This site asks a binder to cover exposed aromatic rings while also accommodating lysines and polar side chains, mostly on β-strands with loops at their margins. The target is a KTSC domain-containing protein from Amygdalobacter, possibly a single domain of it, and the binder is a 117-residue nanobody.

Target sequence: MYSLIGKEVHHINLGYGRIRSIKGAYIEVMFEGKAKYFQYPAAFLNLLTMTDSNGADYIRQVLRDYQLAQAKK

Starting binder: QVQLQESGGGLVQAGGSLRLSCKASGITLSYYATTWYRQAPGKERELVALIFGDNTKYTVDSVKGRFTISRDNVQNTVYLEMNNLKPEDTAVYYCNAEDQATGKEYWGQGTQVTVSS

Backbone model:
């Protein structure tokens, strides 16, 4: 099973960070020792990118399900 | 000139309720992630609750079911409704607004909440 915890992400302005935790609807990412919080998985639509190809594939699947759920609303 | 102004703090008996307000000027809070933090004497500042621009909300486990975060876009104000207050909730409460795209943050000056037994 793939885990996002400890994986690297790139933020459009803050640069590289590492995922410290995911708690339901939010993700905690450490940038230069400072914790930042983002909507999960929505932040991956426009703010965060996985740098690992397996992570990117995983998030692509998560985002597909998320966007389908949003479209039914 | 961006300004966040917290209000609504005070002295309350255990079991009581308070409603904190964070009114913004110079920015529109619906474009920001808005967070309430608190800091008790001798402790590090800790996350309490946050509300994102898309109205997604989170509260930490220690206050879940007792505290509710919300936003009024007309008043450009974020609220923290605190119920069933306990002495351990005593702290200075701070409002933070962050532009998640740029990382730019704004802080209020804080409001004191004191819960007596």
């Amino acid at each position: 099973m793939y885990s996002l915890i400890g994986k690297e992400v790139h933020h459009i302005n803050l640069g590289y960070g590492r995922i410290r935790s995911i708690k339901g609807a939010y993700i905690e990412v450490m940038f230069e020792g400072k914790a930042k919080y983002f909507q999960y998985p929505a932040a991956f639509l426009n703010l965060l990118t996985m740098t690992d190809s397996n992570g990117a594939d995983y998030i692509r699947q998560v985002l597909r399900d998320y966007q389908l759920a949003q479209a039914k609303k | 000139q961006v300004q966040l102004q917290e209000s609504g703090g005070g002295l309350v008996q255990a079991g009581g309720s308070l409603r904190l307000s964070c009114k913004a000027s110079g920015i529109t809070l619906s474009y920001y992630a808005t967070t309430w933090y608190r800091q008790a004497p001798g402790k590090e500042r800790e996350l309490v609750a946050l509300i994102f621009g898309d109205n997604t909300k989170y509260t930490v486990d220690s206050v879940k079911g007792r505290f509710t975060i919300s936003r009024d876009n007309v008043q450009n104000t974020v609220y923290l409704e605190m119920n069933n207050l306990k002495p351990e909730d005593t702290a200075v409460y701070y409002c933070n607004a962050e532009d998640q795209a740029t990382g730019k943050e704004y802080w209020g000056q804080g409001t004191q909440v004191t819960v007596s037994s």

All structures and outcomes here come from computation, not measurement. Numbering is sequential along each chain and follows no antibody scheme. Residues belong to the binder unless marked as the target's. Each variant is built on, and compared with, the incumbent, meaning the best design so far.

## Variant 1

Tyr58Asn/Gln100Gly/Ala101Ser alters CDR2, where Tyr58 rests on target Tyr26, and CDR3. There, Gln100 lies against target Phe38 and hydrogen-bonds to the target's Tyr37 backbone, while the backbones of Gln100 and Ala101 bond to target His11 and Asn13, respectively. Predicted binding worsens.

Asn58 still meets target Tyr26 and bonds to the target's Lys23 backbone, but Gly100 keeps only its backbone bond. The lost side-chain contacts may outweigh several small gains elsewhere.

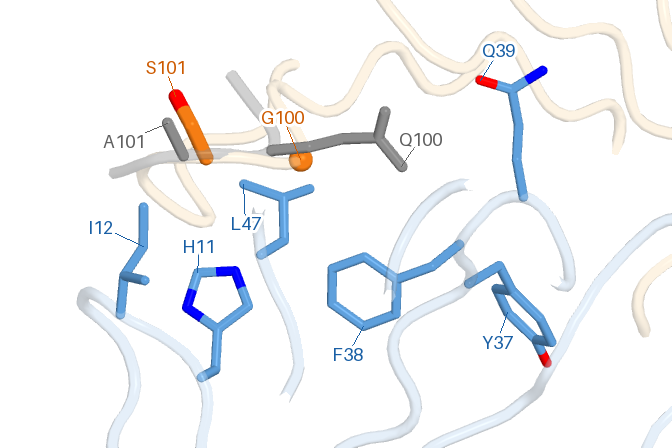
Gln100Gly/Ala101Ser near target His11, Tyr37 and Phe38, with old side chains gray, new ones orange and target residues blue. The close-ups each come from a single predicted structure, whose polar contacts are dashed; only those that persist from model to model count as bonds in the text.

## Variant 2

Phe52Ala/Gln100Asn shortens Gln100 and removes a CDR2 ring that contacts target Tyr26, Tyr37, Phe38 and Gln39. The pair strongly disfavors binding in the model.

No reliable complex emerges. Alanine cannot span the surface that phenylalanine covers, a plausible cause, though the swap at 100 may contribute.

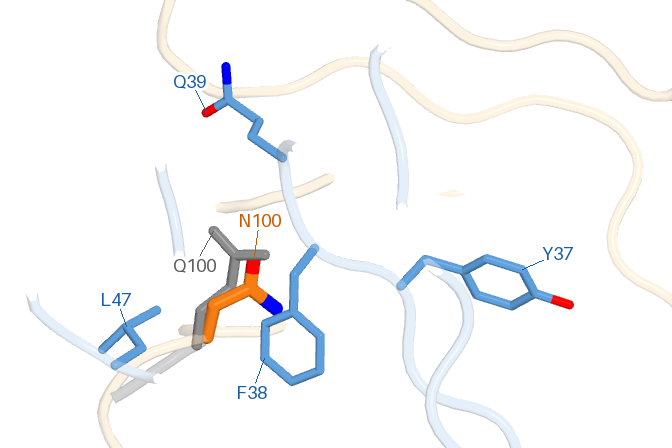
Gln100Asn beside target Tyr37, Phe38 and Gln39.

## Variant 3

Ala101Ser/Gly103Ser adds two hydroxyls to CDR3, where Ala101 bonds to target Asn13 and Gly103 only grazes target Leu14 and Lys36. The change appears highly detrimental to predicted binding.

Ser103 settles against target Leu14, and the Asn13 bond passes from residue 101 to Thr102. Leu50 and Phe52 both leave target Tyr37, suggesting that an altered loop shifts the whole binder.

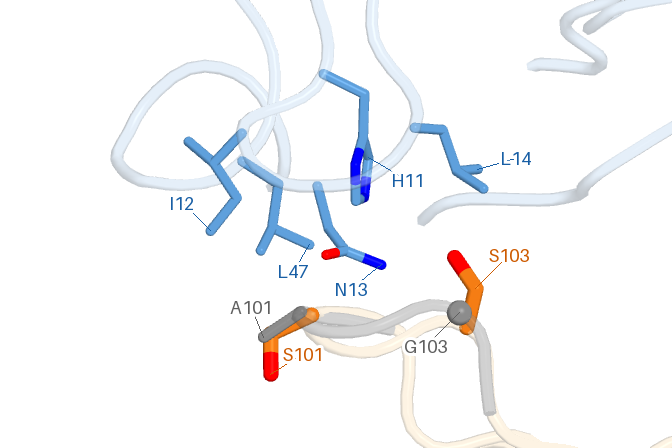
Ala101Ser/Gly103Ser with target Ile12, Asn13 and Leu14.

## Variant 4

Glu98Asp/Ala101Phe shortens the CDR3 acid paired with target Lys36 and enlarges the residue bonded to target Asn13. Computed binding is better than the incumbent's, and both swaps are carried forward.

Both interactions survive, and Phe101 now covers target Ile12. Leu50 also reaches target Tyr26, and the Gly103 backbone bonds to target Lys36. Burying more nonpolar surface without giving up the salt bridge probably helps, although neither swap is tested alone.

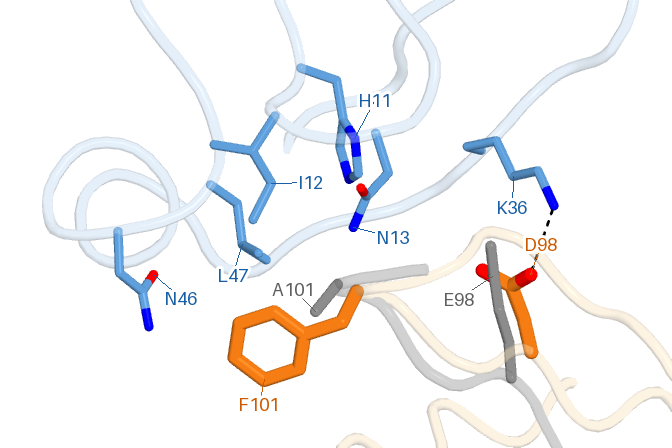
Glu98Asp/Ala101Phe near target Ile12, Asn13 and Lys36.

## Variant 5

Phe52Gln/Gly103Ala replaces the ring spanning target Tyr26 and Tyr37 through Gln39, along with the glycine bonded to target Lys36. The prediction falls far below the incumbent's.

The binder's placement becomes uncertain. Glutamine offers less nonpolar surface, and even a methyl group at 103 may restrict a backbone shape that glycine permits.

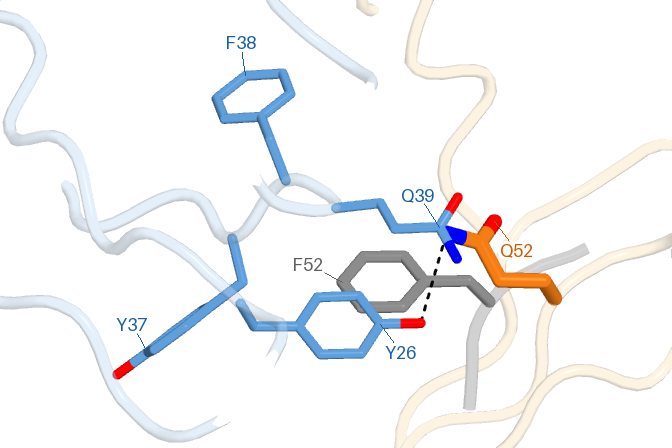
Phe52Gln facing target Tyr26, Tyr37, Phe38 and Gln39.

## Variant 6

Leu50Met/Asp98Asn changes a CDR2 leucine touching target Tyr26 and Tyr37 and neutralizes the acid paired with target Lys36. Once these swaps are introduced, the modelled interaction weakens.

Met50 retains only target Tyr37, which Phe52 and Gln100 no longer engage, and Asn98 hardly reaches target Lys36. An amide resembles a carboxylate in shape but cannot form a salt bridge, which likely explains part of the decline.

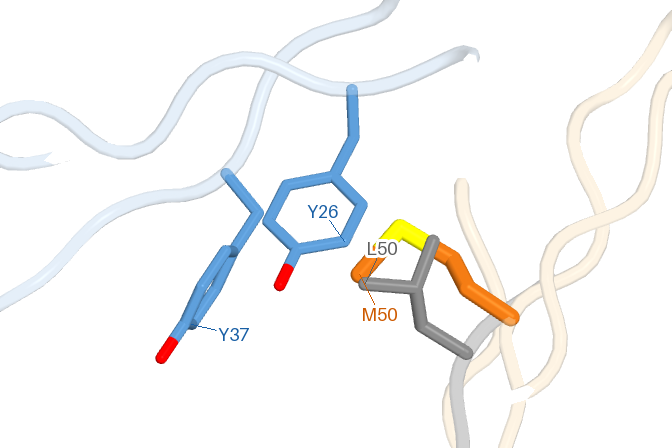
Leu50Met next to target Tyr26 and Tyr37.

## Variant 7

Leu50Ile/Thr56Phe/Gln100Glu alters that same leucine, a CDR2 threonine brushing target Ala25 and Gln39, and the glutamine now bonded to both target Tyr37 and Gln39. Predicted binding worsens sharply.

Phe56 lies against target Ala25 and Gln39, but Ile50 loses target Tyr26 and Phe52 loses both target tyrosines. Glu100 forfeits both side-chain bonds; a charged carboxylate cannot donate to a backbone carbonyl. The new ring apparently cannot offset these losses.

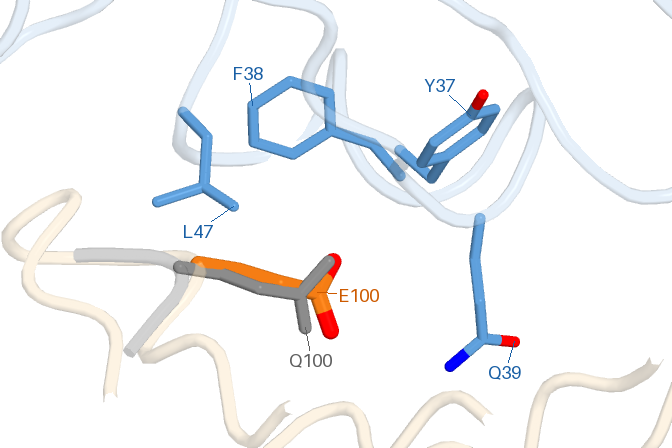
Gln100Glu alongside target Tyr37, Phe38 and Gln39.

## Variant 8

Phe52His/Glu105Ile replaces the ring beside the target's aromatic cluster and the CDR3 acid that bridges target Lys34 and Lys36. Together the swaps are predicted to disfavor binding heavily.

The model finds no dependable arrangement. Isoleucine cannot pair with either lysine, and histidine is smaller and more polar than phenylalanine, so either could be responsible.

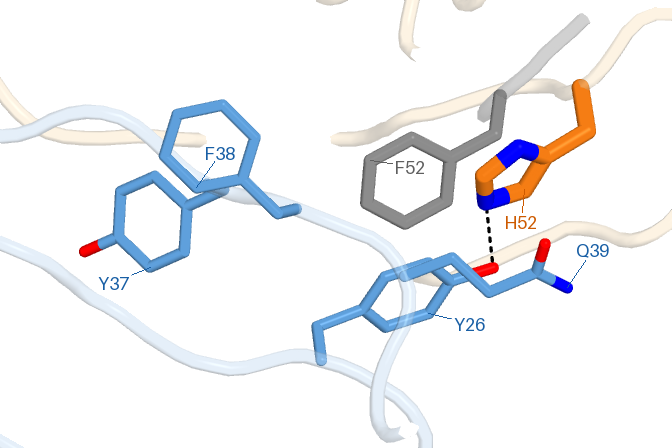
Phe52His among target Tyr26, Tyr37, Phe38 and Gln39.

## Variant 9

Phe52Met/Phe101Tyr changes the rings that contact the target's aromatic cluster and its Ile12, respectively. The combination appears detrimental to computed binding.

Tyr101 keeps the earlier contacts and adds target Leu47, whereas Met52 holds target Phe38 and Gln39 but neither tyrosine. This points tentatively to position 52, where a flexible chain may substitute poorly for a flat ring.

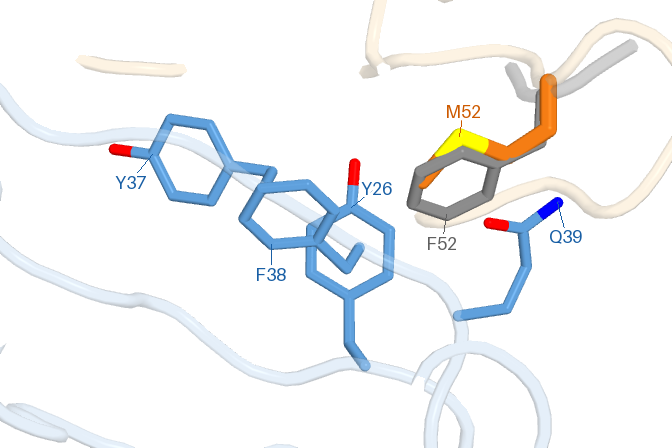
Phe52Met with target Tyr26, Tyr37, Phe38 and Gln39.

## Variant 10

Phe52Thr/Gln100Val places short, β-branched residues at two positions that both contact the target's Tyr37–Gln39 strand. Expected binding is much worse than the incumbent's.

No credible binding geometry results. Threonine offers little of the ring's surface and valine has no side-chain hydrogen bonds, so weakening both holds on one strand may be too costly.

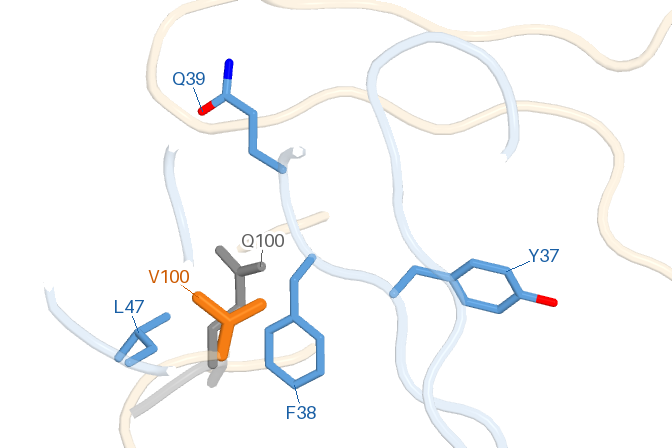
Gln100Val near target Tyr37, Phe38 and Gln39.

## Variant 11

Ala33Leu/Gln100Thr enlarges a CDR1 residue with no stable target contact and shortens the glutamine bonded to target Tyr37 and Gln39. The prediction surpasses the incumbent's, and this variant takes its place.

Leu33 packs against target Tyr37 as Phe52 leaves it. Thr100 retains the backbone bond to target His11 and the contact with target Phe38. Glutamine's side-chain bonds are thus dispensable here, perhaps because leucine supplies nonpolar packing nearby.

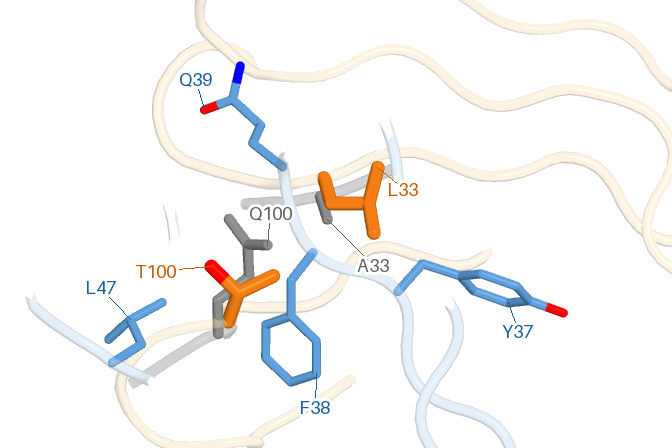
Ala33Leu/Gln100Thr beside target Tyr37, Phe38 and Gln39.

## Variant 12

Leu33Val/Leu50Tyr/Gly103Phe changes both of these leucines on target Tyr37, the second also touching target Tyr26, and the glycine bonded to target Lys36. With these swaps, the modelled interaction weakens greatly.

The complex is no longer well defined. Valine may fall short of the target ring, while the two new aromatics may crowd the interface.

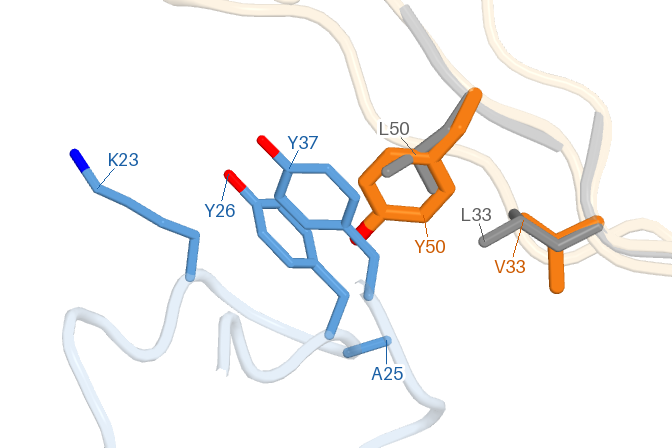
Leu33Val/Leu50Tyr near target Tyr26 and Tyr37, with the variant superimposed on the earlier design's pose.

## Variant 13

Leu33Phe/Asp98Leu enlarges the CDR1 contact with target Tyr37 and removes an acid paired with target Lys36. Predicted binding deteriorates severely.

No pose can be trusted. As with Asn98, a salt bridge becomes impossible, and Phe33 may also be too bulky for the space leucine fills.

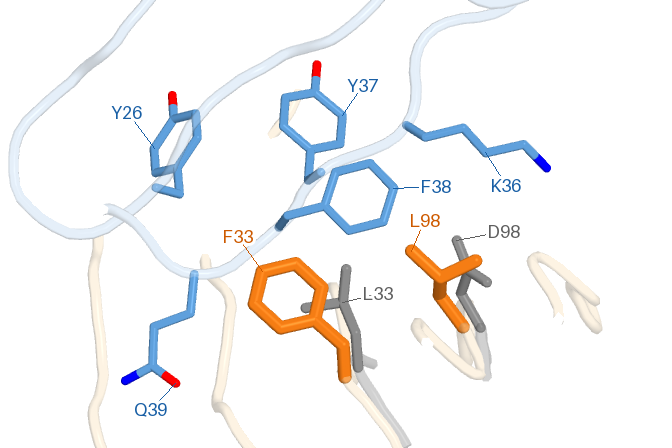
Leu33Phe/Asp98Leu with target Tyr26, Lys36 and Tyr37.

## Variant 14

Asn55Thr/Thr56Pro/Lys57Pro rewrites a largely unengaged CDR2 stretch, where only Thr56 skims target Ala25 and Gln39. The swaps favor binding in the model, and all three enter the incumbent.

Thr55 lies against target Ala25 and Tyr26 and hydrogen-bonds to target Gln39. The backbones of Phe52, Thr55 and Pro56 all bond to target Tyr26, which Leu33 now touches too, and framework Leu47 reaches target Lys23. Phe52 gives up target Phe38, and Asp54 its bond to target Gln39. Pro57 makes little contact, so the prolines may act by holding the loop in a complementary shape.

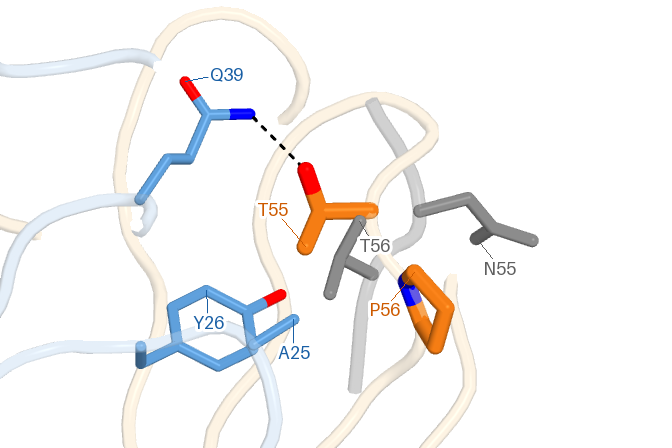
Asn55Thr/Thr56Pro near target Ala25, Tyr26 and Gln39, with the old binder superimposed on the new pose.

## Variant 15

Phe52Gln/Thr100Leu replaces the ring now on target Tyr26 and Gln39 and the threonine contacting target His11 and Phe38. The pair appears unfavorable for predicted binding.

Leu100 reproduces threonine's contacts. Gln52 bonds through its backbone to target Tyr26 and Gln39 but no longer packs against the tyrosine, a likely cost. Unlike variant 5, this complex stays well defined, so glutamine here need not abolish the pose.

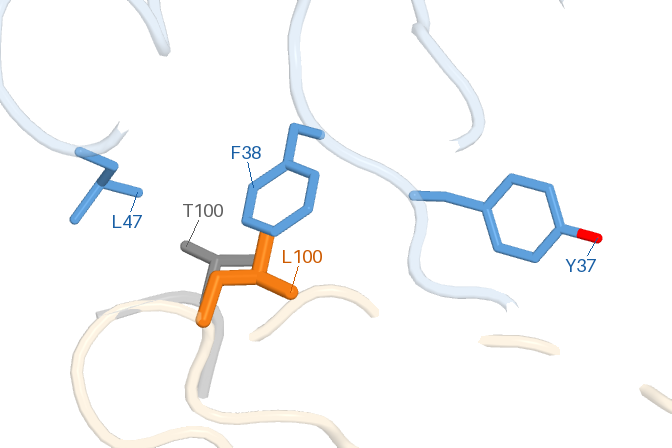
Thr100Leu beside target Tyr37, Phe38 and Leu47.

## Variant 16

Pro57Arg/Tyr58Ile exchanges a proline at the fringe of target Tyr26 and a ring covering target Lys23, Gly24 and Tyr26. Computed binding is worse than the incumbent's.

Arg57 reaches target Lys23 and Tyr26, but Ile58 makes no lasting contact. Thr55 loses its bond to target Gln39, Pro56 its bond to target Tyr26, and framework Leu47 its contact with target Lys23. Lost ring coverage and a looser loop could both contribute.

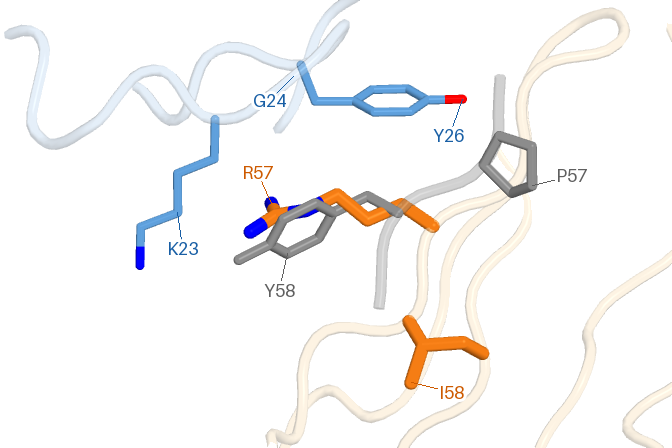
Pro57Arg/Tyr58Ile facing target Lys23, Gly24 and Tyr26.

## Variant 17

Phe52Tyr/Thr55Met adds a hydroxyl to the ring on target Tyr26 and Gln39 and replaces the threonine that bonds to both. With this pair in place, the predicted interaction weakens.

Tyr52 preserves phenylalanine's contacts. Met55 touches target Ala25, Tyr26 and Gln39 but makes neither hydrogen bond, suggesting that packing alone does not replace threonine's polar interactions.

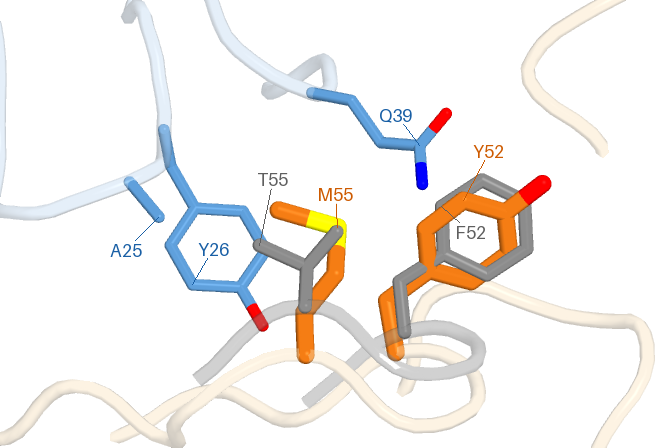
Phe52Tyr/Thr55Met with target Ala25, Tyr26 and Gln39.

## What the predictions favor

The best design is variant 14, which carries Ala33Leu/Asn55Thr/Thr56Pro/Lys57Pro/Glu98Asp/Gln100Thr/Ala101Phe. Its interface is modelled with confidence, and its predicted binding is far better than that of the starting design.

Final binder: QVQLQESGGGLVQAGGSLRLSCKASGITLSYYLTTWYRQAPGKERELVALIFGDTPPYTVDSVKGRFTISRDNVQNTVYLEMNNLKPEDTAVYYCNADDTFTGKEYWGQGTQVTVSS

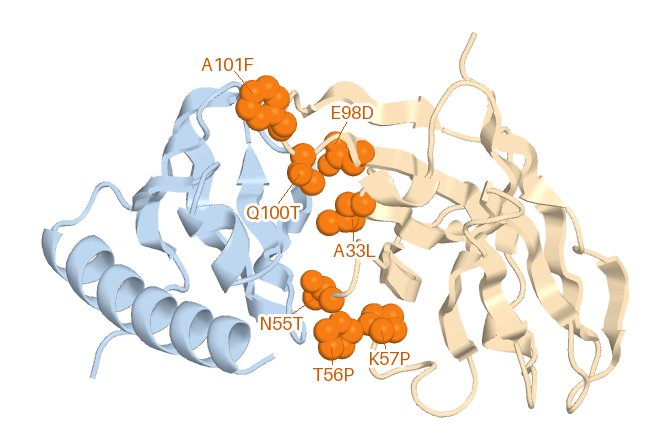
The final complex, with the target pale blue, the binder pale orange and side chains that differ from the start as orange spheres.

Because swaps are always combined, individual preferences remain inferences. The predictions favor nonpolar cover for target Tyr26 and Tyr37: leucines at 33, 47 and 50 reach Tyr37, while those at 33 and 50 join Phe52 and Tyr58 on Tyr26. A Thr55–Pro56–Pro57 segment accompanies backbone bonds to target Tyr26 and a hydrogen bond to target Gln39.

In CDR3, the predictions favor acids at 98 and 105 opposite target Lys34 and Lys36, and glycine at 103. Uncharged Thr100 suits target Phe38 and aromatic Phe101 covers target Ile12 and Leu47, while their backbones bond to target His11 and Asn13.

The changes to avoid are those found only in variants with poorer predicted binding: replacing Phe52, especially with a small or polar residue, replacing Leu50 or Tyr58, removing either acid's charge, or adding a side chain at 103.